Fitting a nanobody to the ribonuclease P protein

This site on the ribonuclease P protein component from Actinomycetota mixes arginines with small polar and hydrophobic residues across helices and strands. Each arginine offers a positive charge, hydrogen bond donors and a surface to pack against, so the problem is choosing a partner for each. All structures and binding outcomes here are computed predictions, and none comes from an experiment.

Target: MLAAINRLTSREDFARVTRSPIRSTTKSLVGYLSKEPNLISPKVGFVVSRAIGGSVIRHRVTRQLRHASKSSLHILPPQSMVVIRATKHEQNVHNEIPRLFTALNEKAGR

Starting nanobody: EVQLVESGGGVVQPGRSLRLSCAASGFDIGDYAMHWVRQAPGKGLEWIGNIGFFDGKAYNPSLKSLVTISRDDSTNTLYLQMNSLRAEDTAIYYCARSLFAGGIGEIDYWGKGTLVTVSS

Co-folded model of the target and the binder:
Amino acid sequence: MLAAINRLTSREDFARVTRSPIRSTTKSLVGYLSKEPNLISPKVGFVVSRAIGGSVIRHRVTRQLRHASKSSLHILPPQSMVVIRATKHEQNVHNEIPRLFTALNEKAGR
Amino acid sequence: EVQLVESGGGVVQPGRSLRLSCAASGFDIGDYAMHWVRQAPGKGLEWIGNIGFFDGKAYNPSLKSLVTISRDDSTNTLYLQMNSLRAEDTAIYYCARSLFAGGIGEIDYWGKGTLVTVSS
């Protein structure tokens, strides 16, 4: 389970991060990364499209993404905020998170 | 089927205000960045601005003081408020959609446009 310190919750932060030019896509995910010099550890937020399904399905997808993000948090720069948008329902969405975070981290180092 | 239908155009006197609407169907407006773009007669496309996720907004700096973009997710409608209209604001105004909140290069669907004529 993703710890509270690593959860993005502010509406203003979601709006800012989703405008970042540091972004990447996978089969079912879109990721955005904003560099945040005052953070001590990364924060991750999730947006699950209503196109994926009803509330039960979206809650399950959110839980899967939170779990996978905890396991891959070390890939992200510590001074970053990341928003992950789920756009398709895929059984193996957890496999997409390490690849997405790696791509975002690489783009952030440019 | 994705559709974007602009309305609210017409002839307006200089100095007046006008509000354009864009009705979206076939997708949820909250899942995308939404743009306004205009094209004056004989000119290229001019990006006006967009509204992204969580109502994050960006505007063309030369128009920022004259326009406001908003949306209503419950009616799936995008709006453009224009104030202090001038003759050079005469253009076809397009509503547009993109996955990312970038500029014109990110747009994947365009509306048909609505004509605004500012004439004294």

Numbering is sequential along each chain, not by an antibody scheme. Every edit is made to the binder's baseline, the best design so far.

Q: In trial 1, CDR2 residue Gly52 only grazes target Arg19. What does Gly52Tyr do?

A: The modelled interface improves, and the edit is kept. Tyr52 rests against target Thr18 and Arg19 and hydrogen bonds to target Tyr32, while binder Phe53 gains contact with target Val47. The ring probably fills space between helix and strand.

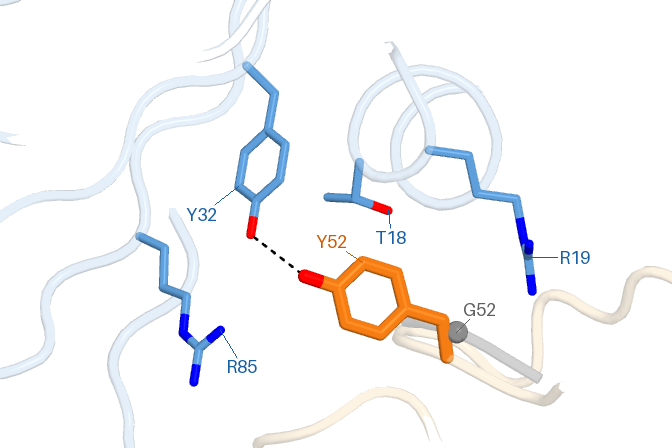
Gly52Tyr, with the old residue gray, the new orange, and target Thr18, Arg19, Tyr32 and Arg85 blue. Here and below, any dashes link polar atoms that lie close in one sampled model; the description keeps to bonds found in a majority of the models.

Q: Trial 2 is Asp55Gly in CDR2, where the aspartate forms a salt bridge with target Arg11. How does it fare?

A: It is predicted to impair binding and is dropped. Glycine hardly reaches the arginine, so the lost charge pair is the likely cost.

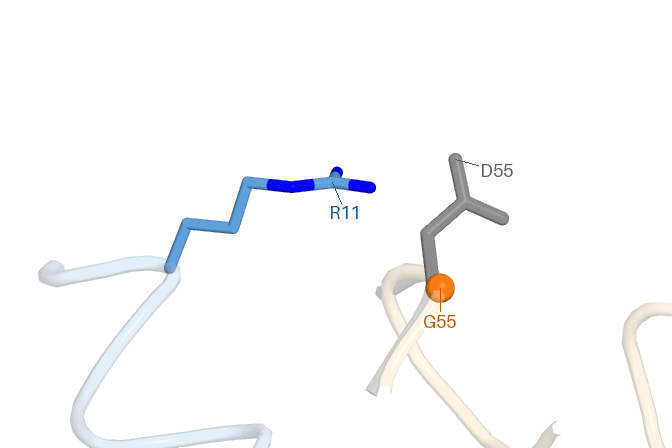
Asp55Gly beside target Arg11.

Q: Trial 3 is Tyr52Gly + Ile107Leu. Tyr52 touches target Thr18, Arg19 and Tyr32, while Ile107 in CDR3 has no lasting target contact. What follows?

A: The modelled interface deteriorates sharply, and the baseline stands. Gly52 only brushes target Arg19, and Leu107 makes no steady contact. Losing the ring probably matters, given trial 1, but the leucine's share is unknown.

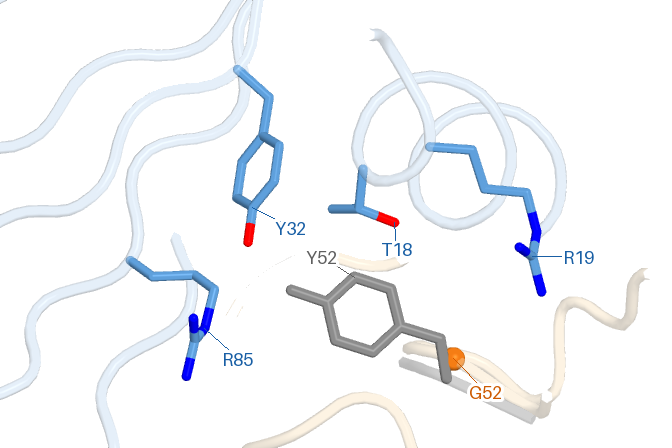
Tyr52Gly with target Thr18, Arg19, Tyr32 and Arg85.

Q: Lys57 in CDR2 skims target Arg19, and Ala101 in CDR3 packs against it. What comes of Lys57Asp + Ala101Leu in trial 4?

A: The design is expected to be a much weaker binder and is discarded. It cannot be placed reliably on the target, so contacts offer no explanation, and neither edit can be singled out.

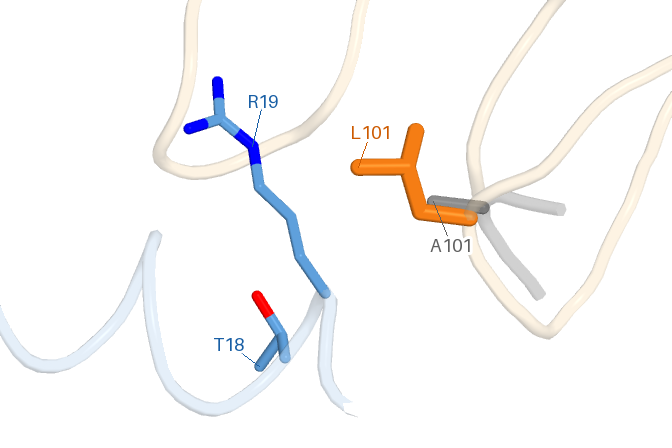
Ala101Leu near target Thr18 and Arg19.

Q: Phe100 in CDR3 lies on target strand residues Arg23, Val30 and Tyr32. How does trial 5, Phe100Lys, turn out?

A: It is predicted to be strongly deleterious, so Phe100 stays. No dependable binding geometry emerges. Plausibly, lysine gives up broad aromatic packing while bringing positive charge toward target Arg23.

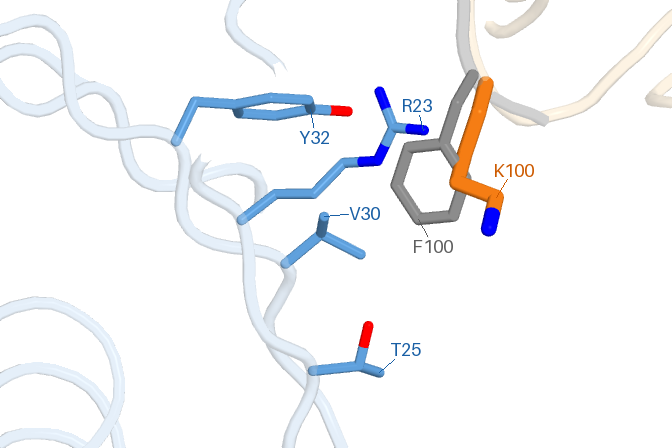
Phe100Lys with target Arg23, Thr25, Val30 and Tyr32.

Q: Trial 6 makes Asn50Glu in CDR2, where the asparagine hydrogen bonds to target Arg19. What is the effect?

A: The variant is inferior by the score and is set aside. Glu50 packs against that arginine and forms a salt bridge, but binder Tyr52 and the Gly56 backbone lose their contacts with it. One charge pair apparently does not repay the disturbed network.

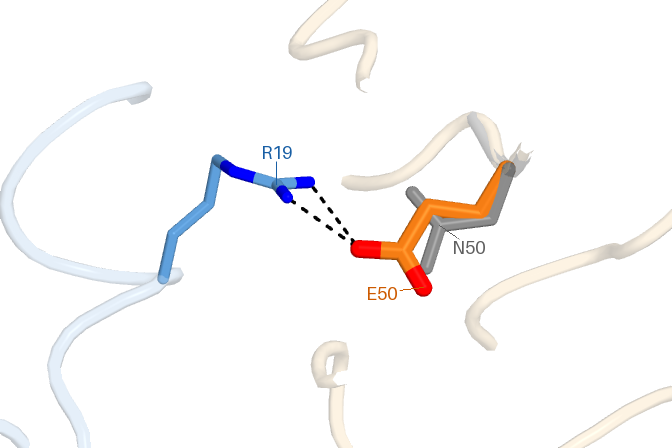
Asn50Glu beside target Arg19.

Q: Gly30 in CDR1 has no stable contact, and Gly56 in CDR2 hydrogen bonds to target Arg19 through its backbone. What does trial 7, Gly30Tyr + Gly56Ser, do?

A: The pair is predicted to improve binding, and both join the baseline. Ser56 keeps the backbone bond and adds packing and another hydrogen bond to target Arg19. Tyr30 leans on target Arg50, which also gains a salt bridge from binder framework residue Asp73. Either edit, or both, could be responsible.

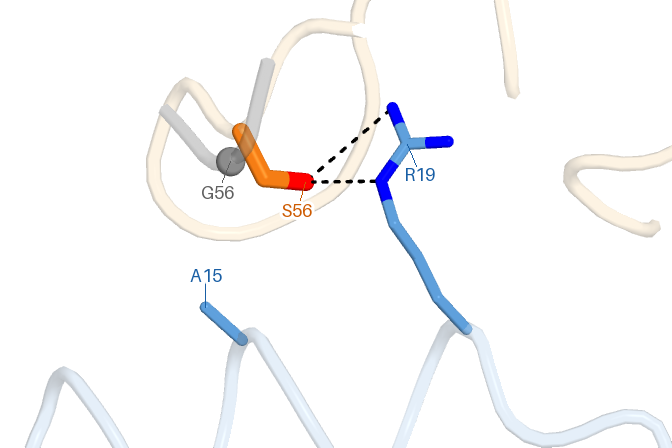
Gly56Ser near target Ala15 and Arg19.

Q: Phe53 in CDR2 touches target Thr18, Val47 and Arg85. What happens with Phe53Leu in trial 8?

A: The design is superior by the score and becomes the baseline. Leu53 retains target Thr18 and Arg85 but not Val47, and binder Tyr30 stops packing against target Arg50. These losses do not explain the gain, though leucine may simply fit more easily.

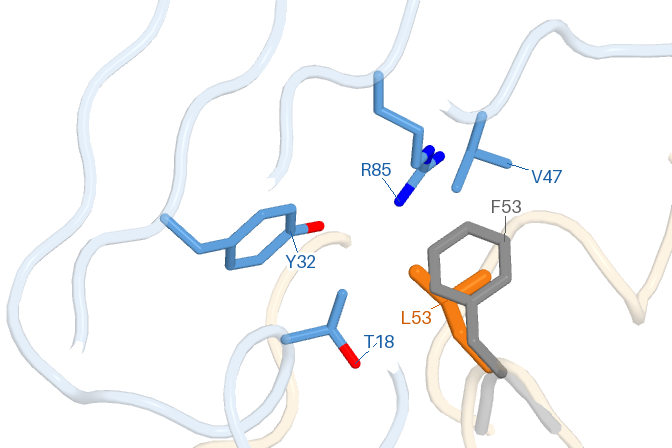
Phe53Leu with target Thr18, Tyr32, Val47 and Arg85.

Q: Trial 9 is Phe54Val in CDR2. The phenylalanine sits among target Arg11, Phe14, Ala15 and Val47, with a backbone hydrogen bond to Arg11. How does valine compare?

A: The modelled interface deteriorates, so Phe54 remains. Val54 keeps the backbone bond but packs only against target Phe14 and Ala15. Elsewhere, binder Tyr30 regains target Arg50, and binder Ser56 shifts its packing from target Arg19 to Ala15. Valine seems too short to span the patch.

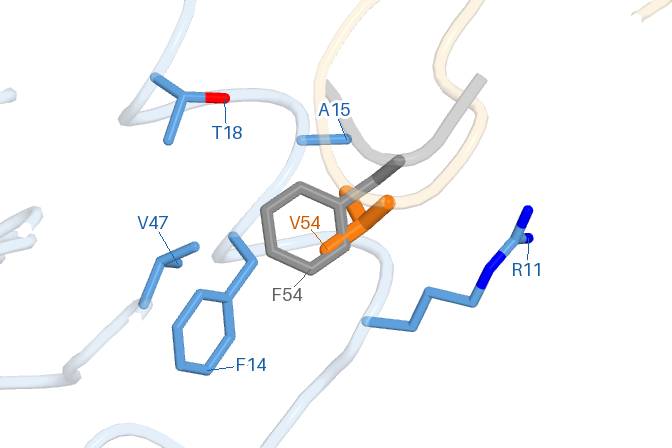
Phe54Val with target Arg11, Phe14, Ala15, Thr18 and Val47.

Q: Ser56 meets target Arg19 through packing and through backbone and side-chain hydrogen bonds. What does Ser56Glu bring in trial 10?

A: It is predicted to be deleterious and is not kept. Glu56 lies against target Ala15 and Arg19 and holds the backbone bond, but loses the side-chain bond and forms no salt bridge. Its carboxylate probably extends too far.

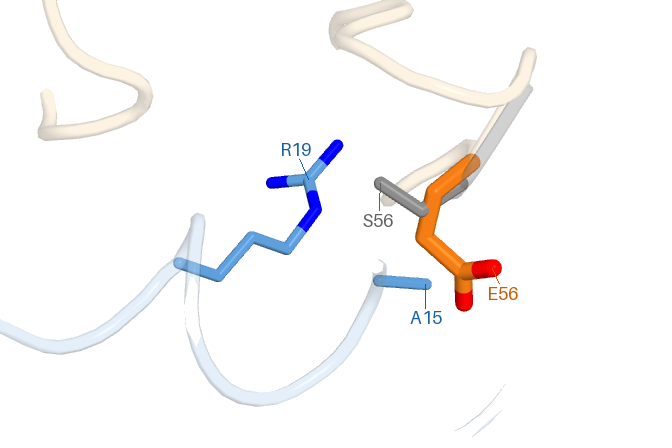
Ser56Glu near target Ala15 and Arg19.

Q: Tyr52 now packs against target Thr18, Arg19 and Tyr32, hydrogen bonding to the last. What does Tyr52Gly do alone in trial 11?

A: A weaker binder is expected, and the tyrosine stays. Gly52 leaves only marginal contact with target Arg19. This isolates the edit and supports the idea that the ring fills useful space.

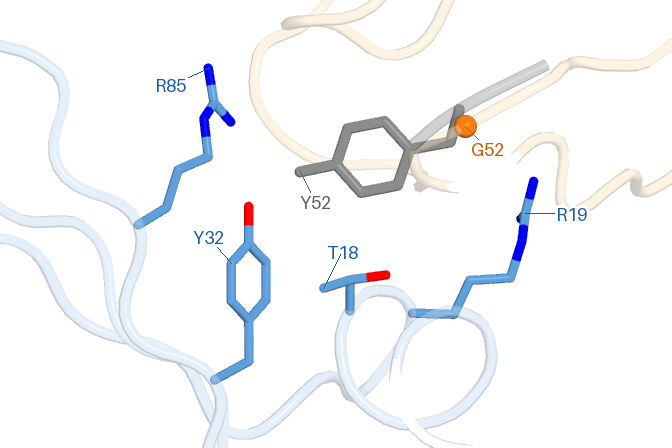
Tyr52Gly among target Thr18, Arg19, Tyr32 and Arg85.

Q: Glu106 in CDR3 forms a salt bridge with target Arg23. What is the result of trial 12, Glu106Arg?

A: The edit is predicted to impair binding and is rejected. Arg106 puts positive charge near the target arginine, presumably turning attraction into repulsion.

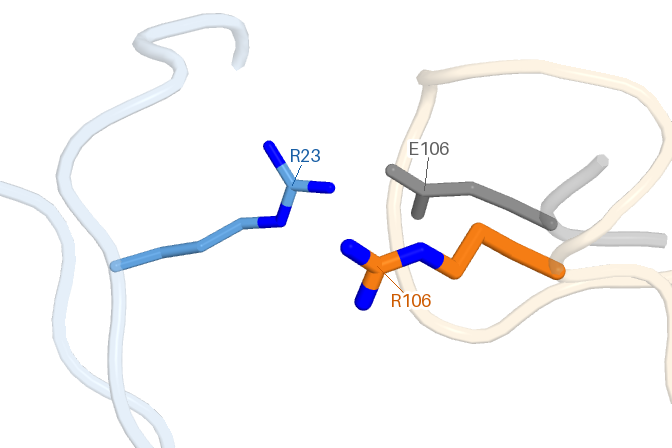
Glu106Arg beside target Arg23.

Q: Trial 13 is Asp31Ser + Asn50Ile. Asp31 in CDR1 hydrogen bonds to target Ser49 and, through its backbone, Arg85, while Asn50 bonds to target Arg19. What follows?

A: The design is far inferior by the score, and the baseline holds. Its placement on the target is uncertain. Lost hydrogen bonds are a plausible cause, since isoleucine's side chain can make none, but the edits cannot be separated.

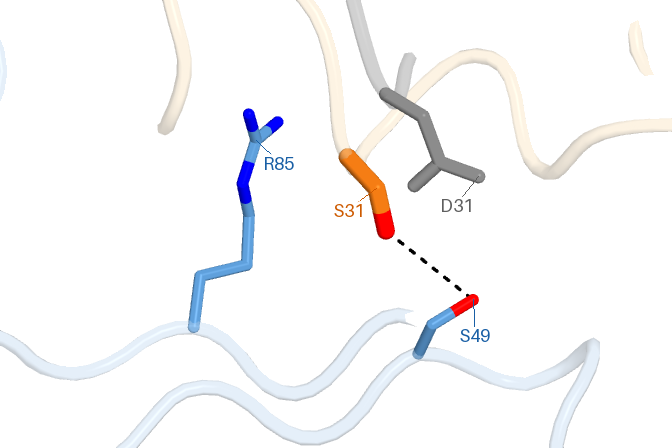
Asp31Ser near target Ser49 and Arg85.

Q: Leu53 rests on target Thr18 and Arg85, and Lys57 scarcely meets target Arg19. How does Leu53Tyr + Lys57Glu fare in trial 14?

A: The modelled interface deteriorates, and neither edit is kept. Tyr53 adds packing against target Val47 and a hydrogen bond to target Arg85, while Glu57 stays peripheral. The contacts do not explain the decline. A preference for a smaller residue 53 would match trial 8, but Glu57 may contribute.

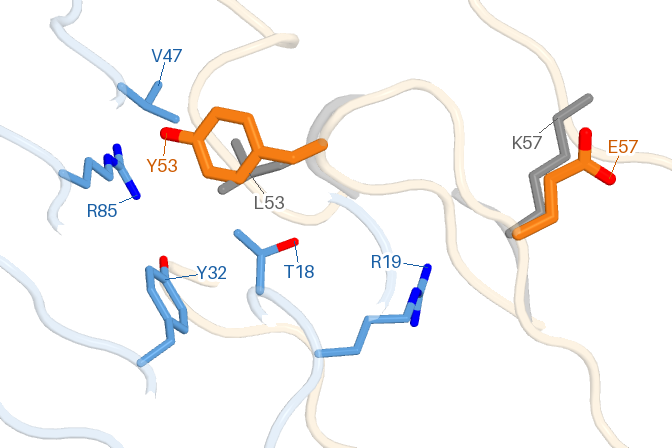
Leu53Tyr + Lys57Glu with target Thr18, Arg19, Tyr32, Val47 and Arg85.

Q: Ser56 and Ala101 both pack against target Arg19, and the serine also hydrogen bonds to it. What does trial 15, Ser56Gln + Ala101Tyr, yield?

A: It is predicted to impair binding greatly and is discarded. Gln56 hydrogen bonds to target Thr18, Arg19 and the Ala15 backbone, and both new residues pack against Arg19. However, binder Asn50 and Tyr52 lose their hold on that arginine, suggesting that added bulk disrupts its surroundings.

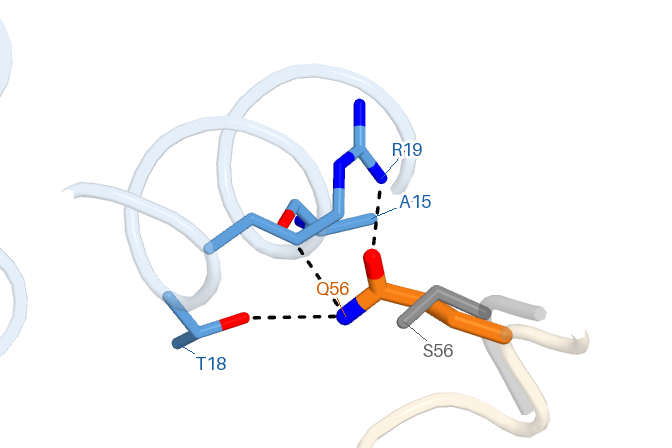
Ser56Gln near target Ala15, Thr18 and Arg19.

Q: Ala101 touches target Arg19, and Glu106 pairs with target Arg23. What comes of Ala101Gln + Glu106Asp in trial 16?

A: A much weaker binder is expected, so the baseline stands. Gln101 packs against and hydrogen bonds to target Arg19, but Asp106 loses the salt bridge. The shorter acid probably cannot reach, and bulk at 101 may also cost something.

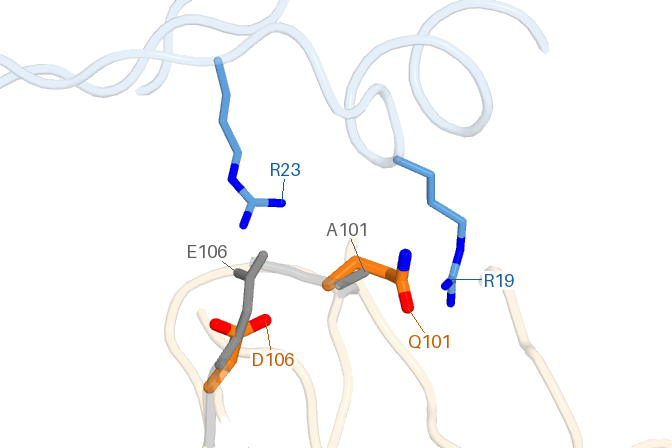
Ala101Gln + Glu106Asp beside target Arg19 and Arg23.

The best design carries Gly30Tyr + Gly52Tyr + Phe53Leu + Gly56Ser. It is far superior to the start by the score, and its interface is predicted with confidence.

Final nanobody: EVQLVESGGGVVQPGRSLRLSCAASGFDIYDYAMHWVRQAPGKGLEWIGNIYLFDSKAYNPSLKSLVTISRDDSTNTLYLQMNSLRAEDTAIYYCARSLFAGGIGEIDYWGKGTLVTVSS

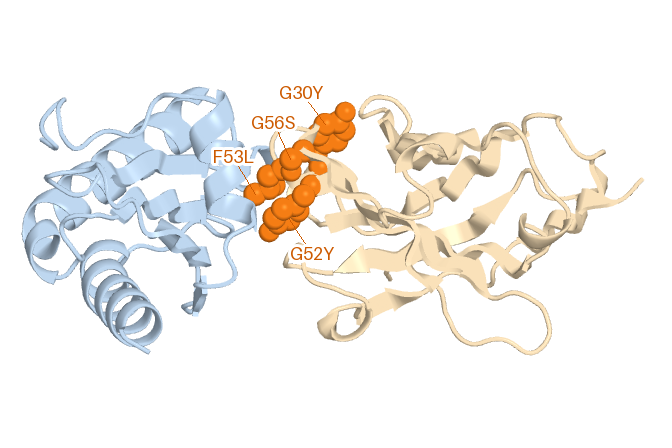
The final complex, with the target pale blue, the binder pale orange and side chains differing from the start as orange spheres.

The predictions favor a binder that surrounds target Arg19 with neutral partners: an amide at 50, a tyrosine at 52 that also reaches target Tyr32, and small residues at 56 and 101, though alanine at 101 is tested only in paired edits. They favor phenylalanines at 54 and 100 to cover the helical and strand patches, and leucine over phenylalanine at 53.

Acids appear useful where they reach a partner. In the final model, binder Glu106 pairs with target Arg23, binder Asp28 and Asp73 with target Arg50, and binder Asp31 hydrogen bonds to target Ser49. Binder Asp55 is preferred to glycine, although its salt bridge is absent from that model. The predictions argue against shrinking the rings at 52 and 54, placing positive charge near target Arg23, and pressing glutamates or extra bulk into the network around target Arg19.